Editing a nanobody against a Romboutsia XRE-family domain

The target is the XRE-family helix-turn-helix domain of a DNA-binding transcriptional regulator from Romboutsia.

Target sequence: MTKELRKLRTDFDYTQSDLAELLGLKQTSSYSRKENGKVAFSIEEVKKLKQIFKLSTEDVVKIFLN

Starting nanobody, numbered sequentially along the chain: QVQLVESVGGLVQPGDSLRLSCAASGPNAVLFAMAWFRQVPGKEREFVSHIINRRDTKYADSVEGRFTISRDSAKRTVYLQMNTLAPEDTAAYYCAATRIPGEITPSESSFDSWGQGTLVTVSS

In silico complex, binder last:
Amino acid sequence: MTKELRKLRTDFDYTQSDLAELLGLKQTSSYSRKENGKVAFSIEEVKKLKQIFKLSTEDVVKIFLN
Amino acid sequence: QVQLVESVGGLVQPGDSLRLSCAASGPNAVLFAMAWFRQVPGKEREFVSHIINRRDTKYADSVEGRFTISRDSAKRTVYLQMNTLAPEDTAAYYCAATRIPGEITPSESSFDSWGQGTLVTVSS
């Protein structure tokens, strides 16, 4: 999960701060802790990430449900 | 609140090109999607193009192949390159955007922020 999300974020030219804003997180390390696997993403956050990164349903299963 | 400001449009001749830009300013200027719409006086605004991130683009049939939408790397500015302009392209062009990730359709309802519009006139 962590490597896949970091690659996706950098491929789409987003910073962690950008993703925190897009997910509605207050800021700073809230996104970083989730990307590093220390805190889980909510279902709503996964839905937003699916749209942000243009992920298929299969990709979501592989990245978040594995 | 995000404020959107379009570049100055212009008067051009048929076959000419023109590039519009629209810059977002204000707090929380990270935008999920941006779009261009246009309005001929007396008609409803119609979809021209949208872009999600820097990669996922869609065009109205009437402009596909002639217009290109793009964004800068900071995703604060959207551009519309308009080539092979014709009199039917004369309109007020509006920039639109949304901060909220979700499904984007060629509809005004997908966008929650709007510019004031800029006039492009193609002589007949």
């Amino acid at each position: 999960m962590t490597k896949e999300l970091r690659k996706l974020r950098t491929d789409f030219d987003y910073t962690q701060s950008d993703l925190a804003e897009l997910l509605g997180l207050k800021q700073t390390s809230s996104y970083s802790r989730k990307e590093n696997g220390k805190v889980a993403f909510s279902i709503e956050e996964v839905k937003k990430l699916k749209q942000i990164f243009k992920l298929s349903t299969e990709d979501v299963v592989k990245i978040f449900l594995n | 609140q995000v404020q959107l400001v379009e570049s100055v449009g212009g008067l051009v001749q048929p076959g000419d090109s023109l590039r519009l830009s629209c810059a977002a300013s204000g707090p929380n200027a990270v935008l999920f999607a941006m779009a261009w719409f246009r309005q001929v006086p007396g008609k409803e605004r119609e979809f021209v193009s949208h872009i999600i991130n820097r990669r996922d683009t869609k065009y109205a049939d009437s402009v596909e192949g002639r217009f290109t939408i793009s964004r800068d790397s900071a995703k604060r500015t959207v551009y519309l390159q308009m080539n092979t302009l014709a009199p039917e392209d004369t309109a007020a062009y509006y920039c639109a955007a949304t901060r909220i990730p979700g499904e984007i359709t060629p509809s005004e309802s997908s966008f929650d922020s709007w510019g004031q519009g800029t006039l492009v006139t193609v002589s007949s």

Every structure and every effect on binding here is a computer prediction, not a measurement.

What is your best estimate of whether the nanobody edits I100T and G102T, both in CDR3, strengthen, weaken or preserve binding?

Result: They strengthen it, by this estimate. The starting design has no reliable pose, whereas this mutant settles on the target. Binder T100 makes no steady contact and T102 only grazes target Q51, so direct contacts explain little. The two threonines may instead favor a useful loop shape. Both carry forward into the parent sequence, the best design so far, on which each new mutant is built and against which it is judged.

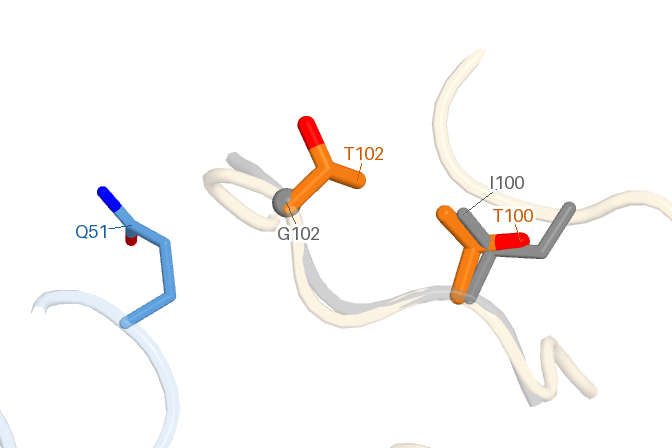
G102T and I100T near target Q51, with old side chains gray, new ones orange and target residues blue. In every panel, a dashed line is a polar contact in that particular model; the discussion ignores those that don't recur across predictions.

Do V30L and F32Y, in CDR1, leave the binder's affinity intact?

Result: No, predicted affinity drops. In the parent sequence, binder V30 packs against target D18, E21 and L22, and binder F32 against target Q51 and I52, all helical residues. The mutant has no dependable pose. Leucine branches farther from the backbone than valine, and tyrosine adds a hydroxyl that needs a polar partner. Either could disturb the packing.

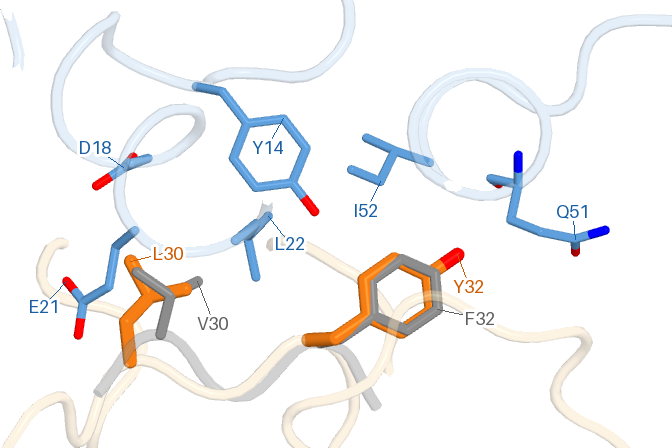
V30L and F32Y with target Y14, D18, E21, L22, Q51 and I52.

Does the V30L, F32I mutant bind better or worse than the parent sequence?

Result: Far worse, according to the prediction, and again the pose is uncertain. Only position 32 differs from the previous mutant, so alongside L30, isoleucine fares worse than tyrosine. A flat ring may cover target Q51 and I52 better than a short, branched side chain.

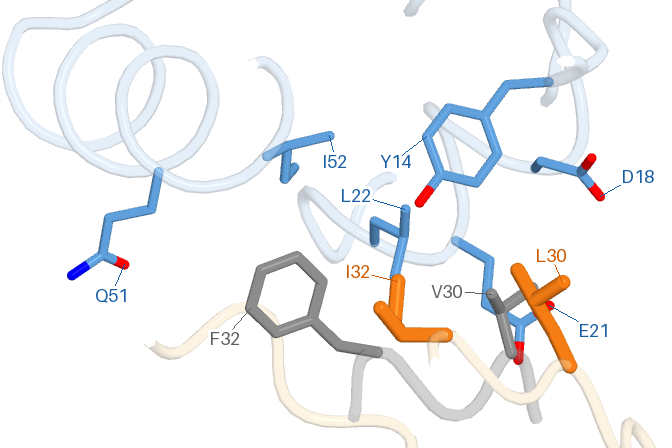
V30L and F32I with target Y14, D18, E21, L22, Q51 and I52.

What are A29S and F32L, both in CDR1, likely to do to binding?

Result: Likely diminish it. Binder A29 only brushes target E21, while F32 has substantial packing to lose, and the mutant cannot be placed with confidence. Leucine keeps the hydrophobicity but gives up the ring, a plausible cause, though the serine may also contribute.

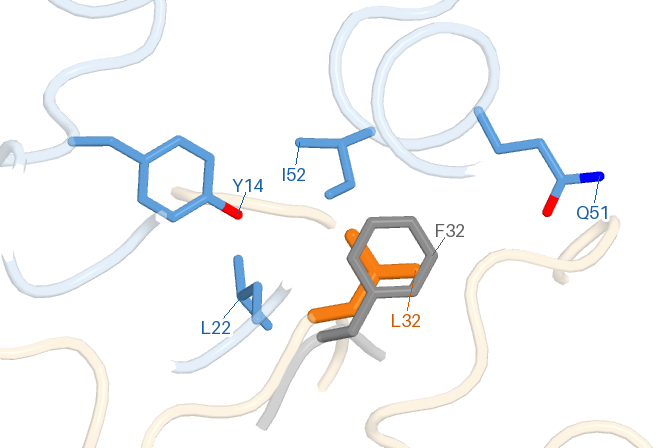
F32L with target Y14, L22, Q51 and I52.

Would you estimate that F32L with the CDR2 edit R55L strengthens, weakens or preserves binding?

Result: It weakens it, by this estimate, leaving no reliable pose. Binder R55 makes only glancing contact with target D11 and F12. F32L has now fared worse with two different partners, each at the edge of the interface, which points toward the phenylalanine without isolating it.

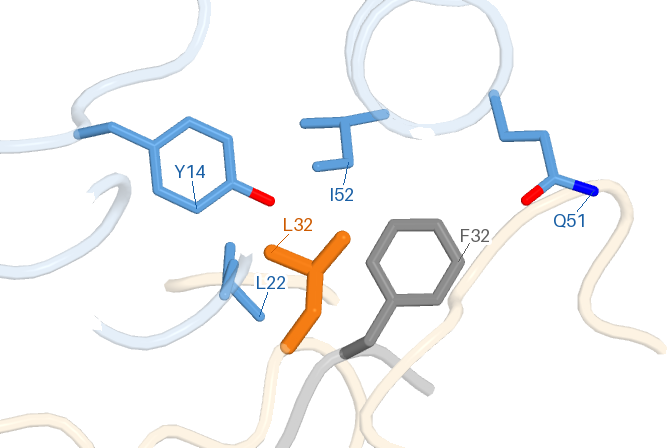
F32L beside target Y14, L22, Q51 and I52.

Is affinity intact after R54N in CDR2 and E103Q in CDR3?

Result: Yes, predicted affinity is about the same. Binder R54 only skims target D13, whereas N54 hydrogen-bonds to the backbone of target F12 and packs against Y14. Meanwhile binder N53 gives up its own bond to that backbone, packs against F12 and bonds to the backbone of target I52. The rearrangements may roughly cancel. Binder position 103 grazes target Q51 with or without its charge. Neither edit is kept.

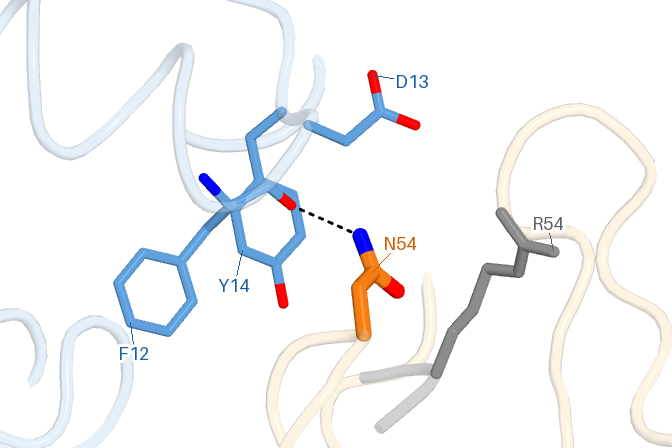
R54N with target F12, D13 and Y14.

Is the mutant with L31Q in CDR1 and N53G in CDR2 a better or worse binder than the parent sequence?

Result: Better; predicted binding improves. Binder L31 has no steady contact, and Q31 just reaches target L22. Glycine gives up N53's hydrogen bond to the target F12 backbone and most of its packing on Y14. Elsewhere, binder R76 gains a salt bridge with target E21, while binder V30 loses its packing on D18 and binder P101 its packing on L22. Removing a side chain may let the nanobody seat differently, but the contacts do not clearly explain the gain. Both edits join the parent sequence.

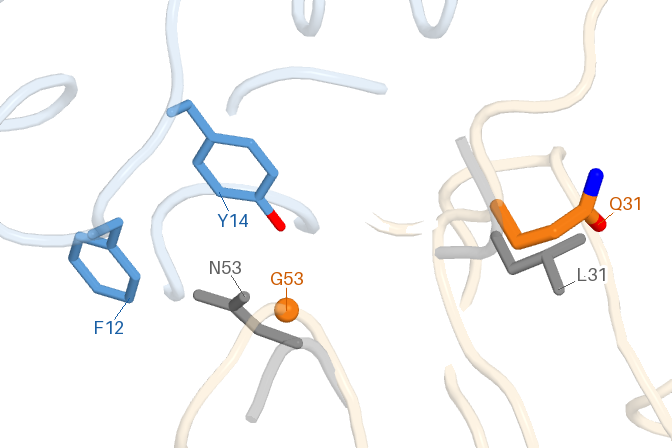
N53G and L31Q with target F12 and Y14.

What are N28K in CDR1 and R99K in CDR3 likely to do to binding?

Result: Likely nothing much. Binder N28 lightly touches target E21, while K28 packs against it and hydrogen-bonds to the backbone of target K26. The backbone of binder A29 also gains a bond to E21. However, binder R99's bond to the E21 backbone disappears, and K99 only brushes target L22. Gains and losses seem to balance, and the parent sequence stays.

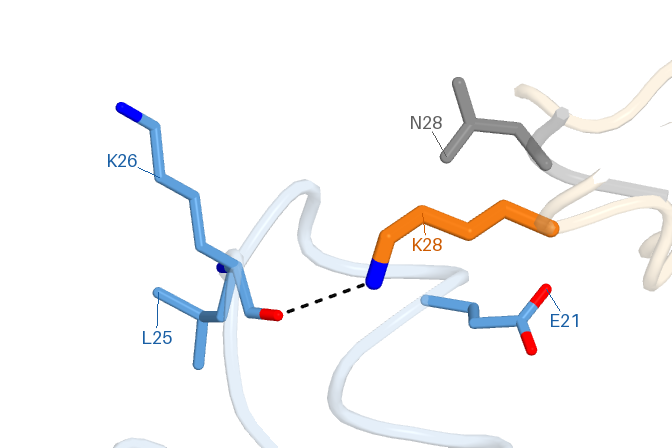
N28K with target E21, L25 and K26.

By your estimate, do V30L and F32W strengthen, weaken or preserve binding?

Result: They weaken it greatly, by this estimate. Binder V30 now packs against target E21 and L22 and bonds to E21 through its backbone, while F32 still covers target Q51 and I52. With both enlarged, no convincing pose remains. Tryptophan is aromatic but may be too broad here, although L30 could also be responsible.

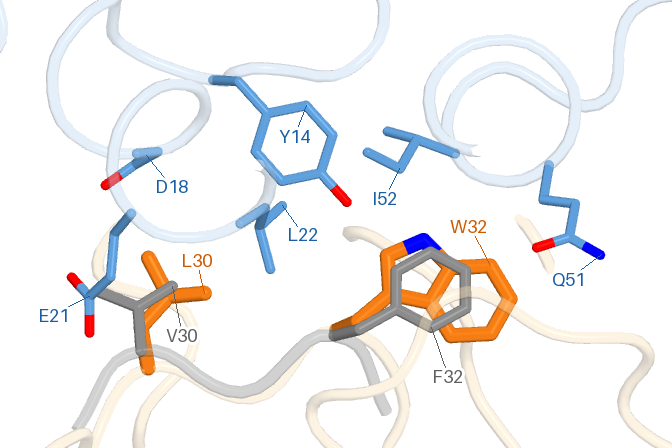
V30L and F32W with target Y14, D18, E21, L22, Q51 and I52.

Do V30H, F32Y and E103L leave affinity intact?

Result: No, predicted affinity drops sharply, and the pose becomes uncertain. Histidine puts a polar ring where binder V30 meets the hydrophobic target L22, and tyrosine again alters the ring against target Q51 and I52. Binder E103 hardly touches Q51, so the CDR1 edits are the likelier causes.

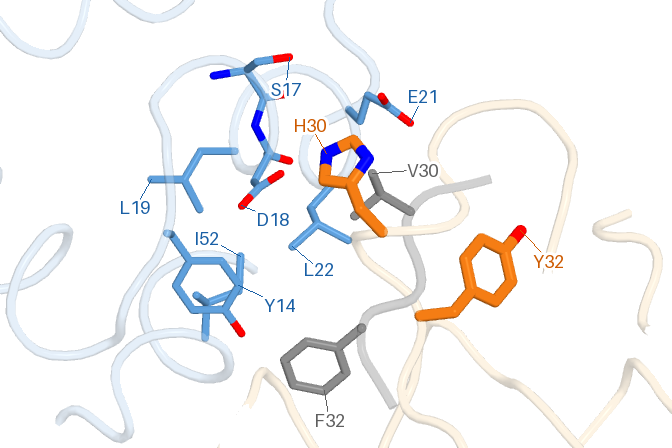
V30H and F32Y, laid onto the parent's pose, with target Y14, S17, D18, L19, E21, L22 and I52.

Does the mutant with V30R and the CDR2 edit D56Y bind better or worse than the parent sequence?

Result: Far worse, as modelled, with no trustworthy pose. Arginine might seem suited to the acidic target D18 and E21, but it is long and charged where valine offers compact packing. Binder D56 packs against target K54, a loop residue, and forms a salt bridge with it that tyrosine cannot make. Either edit could account for the drop.

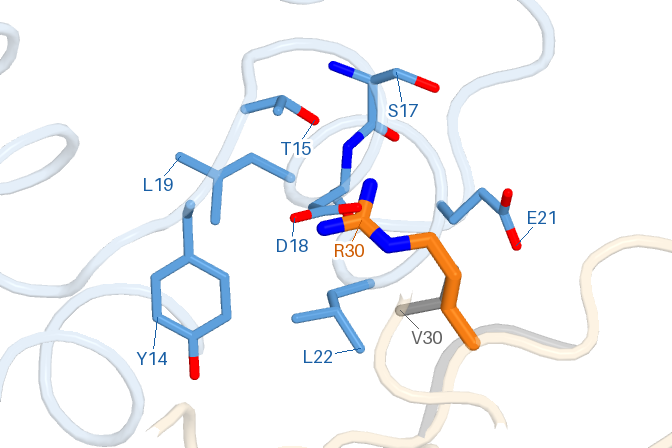
V30R, laid onto the parent's pose, with target Y14, T15, S17, D18, L19, E21 and L22.

What is F32L, together with P101Y and E103S in CDR3, likely to do to binding?

Result: Likely diminish it greatly. Binder P101 packs against target K48 and I52, so this mutant changes both residues resting on I52, along with the marginal E103, and it has no reliable pose. Tyrosine is much larger than proline and lacks its backbone constraint, which may compound the loss of the F32 ring.

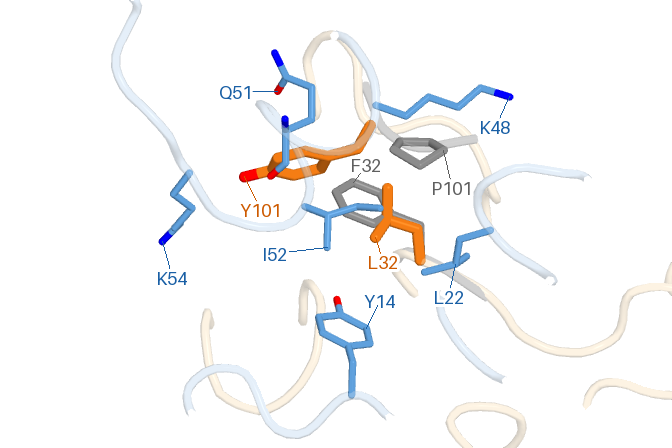
P101Y and F32L, laid onto the parent's pose, with target Y14, L22, K48, Q51, I52 and K54.

Would you expect R99K and F111Y, both in CDR3, to strengthen, weaken or preserve binding?

Result: They preserve it, by this estimate. Lysine again trades binder R99's bond to the target E21 backbone for a light touch on L22, suggesting that the bond is dispensable. Binder position 111 has no steady contact with either ring. The parent sequence is unchanged.

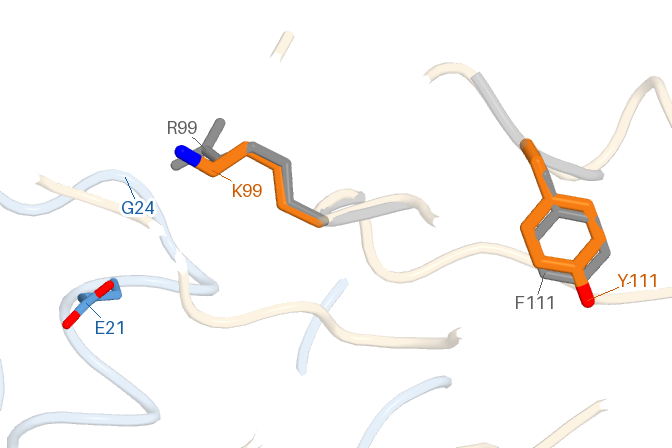
R99K and F111Y with target E21 and G24.

Do V30I, R55D and R99K leave affinity intact?

Result: No, predicted affinity actually increases. Binder I30 loses valine's backbone bond to target E21 but extends its packing from E21 and L22 to Y14 and D18. Isoleucine keeps valine's branch next to the backbone and adds one carbon, which appears to suit this patch. Binder D55 makes no steady contact, and R55's bond to the target D11 backbone passes to binder R54. Binder K99 packs against E21 in place of arginine's hydrogen bond, and the framework residue K75 moves its salt bridge from target D18 to D13. Since R99K appeared in two neutral mutants, the other edits are likelier contributors, but neither is isolated. All three enter the parent sequence.

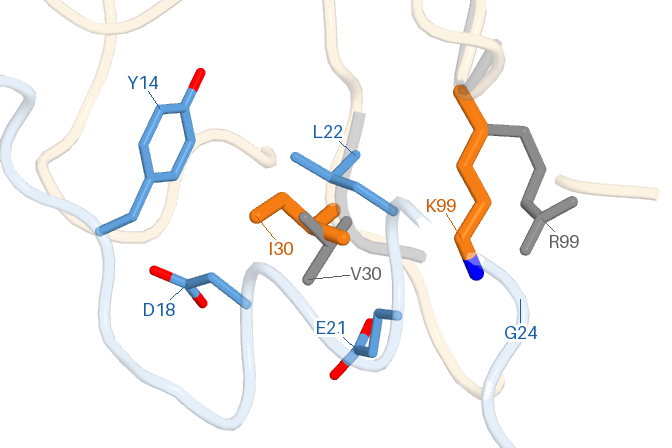
V30I and R99K with target Y14, D18, E21, L22 and G24.

Is the I30S, R54Y mutant a better or worse binder than the parent sequence?

Result: Far worse by prediction, and its pose is uncertain. Small, polar serine is unlikely to reproduce binder I30's packing on target Y14, D18, E21 and L22. Tyrosine replaces binder R54, which bonds to the target D11 backbone and lies against the acidic D13. Both losses may matter.

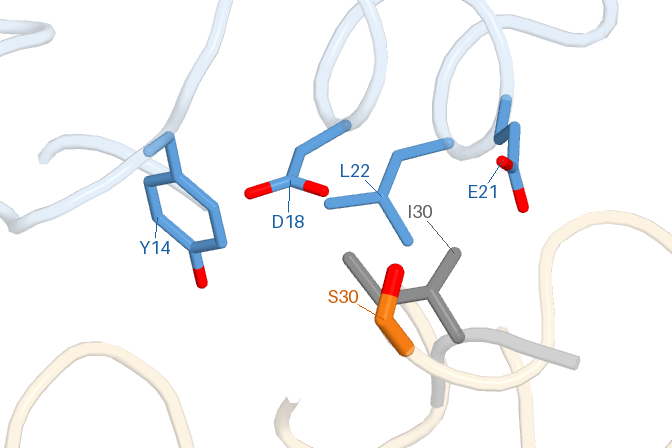
I30S, laid onto the parent's pose, with target Y14, D18, E21 and L22.

What are G53N, D56G and P101R likely to do to binding?

Result: Likely diminish it severely, leaving no dependable pose. Binder D56 can no longer pair with target K54, and arginine brings a positive charge to where P101 packs against target K48 and I52. Binder G53 only grazes target Y14, and earlier designs held a pose with asparagine there, so the other two edits are stronger suspects.

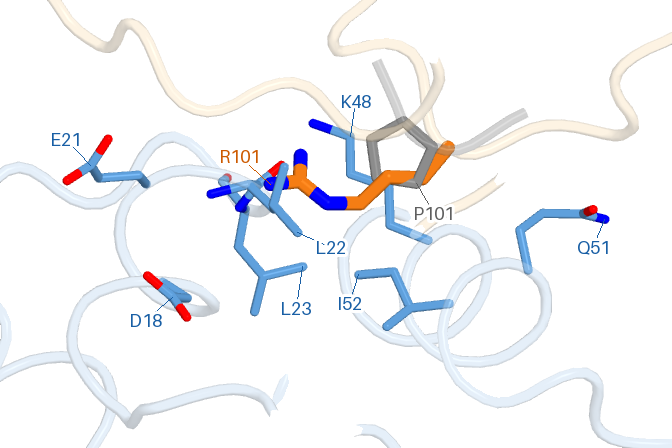
P101R, laid onto the parent's pose, with target D18, E21, L22, L23, K48, Q51 and I52.

What is your estimate for I30V and G53A: do they strengthen, weaken or preserve binding?

Result: They weaken it greatly, by this estimate, although the mutant keeps a pose. Binder V30 still packs against target D18, E21 and L22 but loses Y14, and the backbones of binder A29 and V30 bond to E21. Binder A53 leaves glycine's light contact with Y14 to pack against target F12. Binder R54 shifts from target D13 to F12, and K99 loses its packing on E21. Valine served in earlier parents, so the added methyl at 53 may share the blame, but the contacts do not fully explain so large a drop.

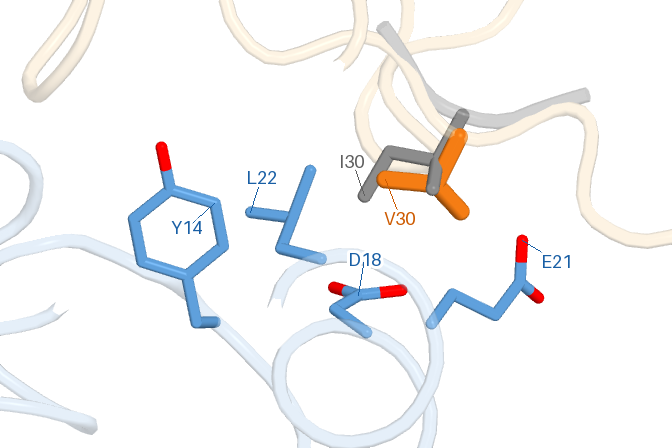
I30V with target Y14, D18, E21 and L22.

Is affinity intact after P101F and T102I in CDR3?

Result: No, predicted affinity falls steeply, and no reliable pose remains. Phenylalanine replaces binder P101 against target K48 and I52, while isoleucine replaces T102, which only brushes target Q51. Extra hydrophobic bulk brings no benefit here, perhaps because the contact depends on a compact residue and a particular loop shape.

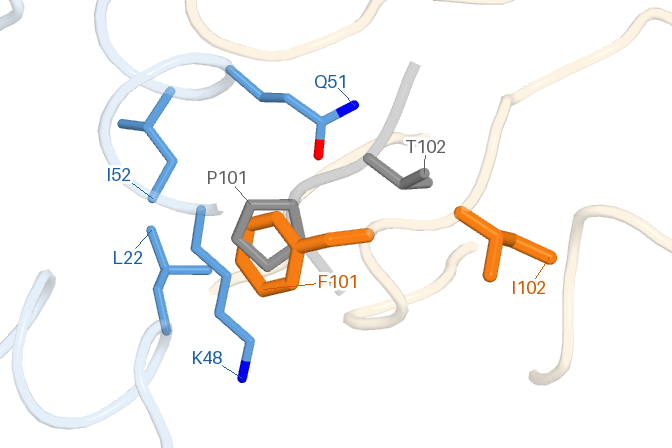
P101F and T102I with target L22, K48, Q51 and I52.

The best design overall carries V30I, L31Q, N53G, R55D, R99K, I100T and G102T. It is predicted to bind far better than the starting nanobody, with moderate confidence in its interface.

Final sequence: QVQLVESVGGLVQPGDSLRLSCAASGPNAIQFAMAWFRQVPGKEREFVSHIIGRDDTKYADSVEGRFTISRDSAKRTVYLQMNTLAPEDTAAYYCAATKTPTEITPSESSFDSWGQGTLVTVSS

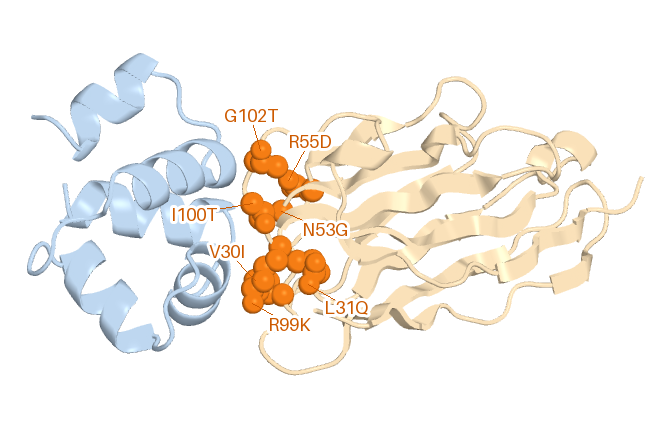
The final complex, with the target pale blue, the binder pale orange and side chains that differ from the start as orange spheres.

The predictions favor closely fitted packing on two patches of this target. The patch of target Y14, D18, E21 and L22 suits a hydrophobic residue branched next to the backbone at binder position 30, with isoleucine in the best design. Binder N28 and K99 flank it on E21. The patch of target K48, Q51 and I52 suits phenylalanine at binder position 32 and proline at 101.

Around these, the predictions favor complementary charges: binder D56 for target K54, and binder K75 for target D13, where it also bonds to the backbone and packs against Y14. Binder R54 bonds to the target D11 backbone, though asparagine was tolerated there in an earlier parent. Glycine at 53 and threonines at 100 and 102 accompany gains despite little direct contact.

The predictions argue against leucine or polar and charged side chains at binder position 30, any tested replacement of F32, bulky residues at 101, and removal of the acid at 56. Every mutant combined several edits, so these preferences are inferred from recurring patterns.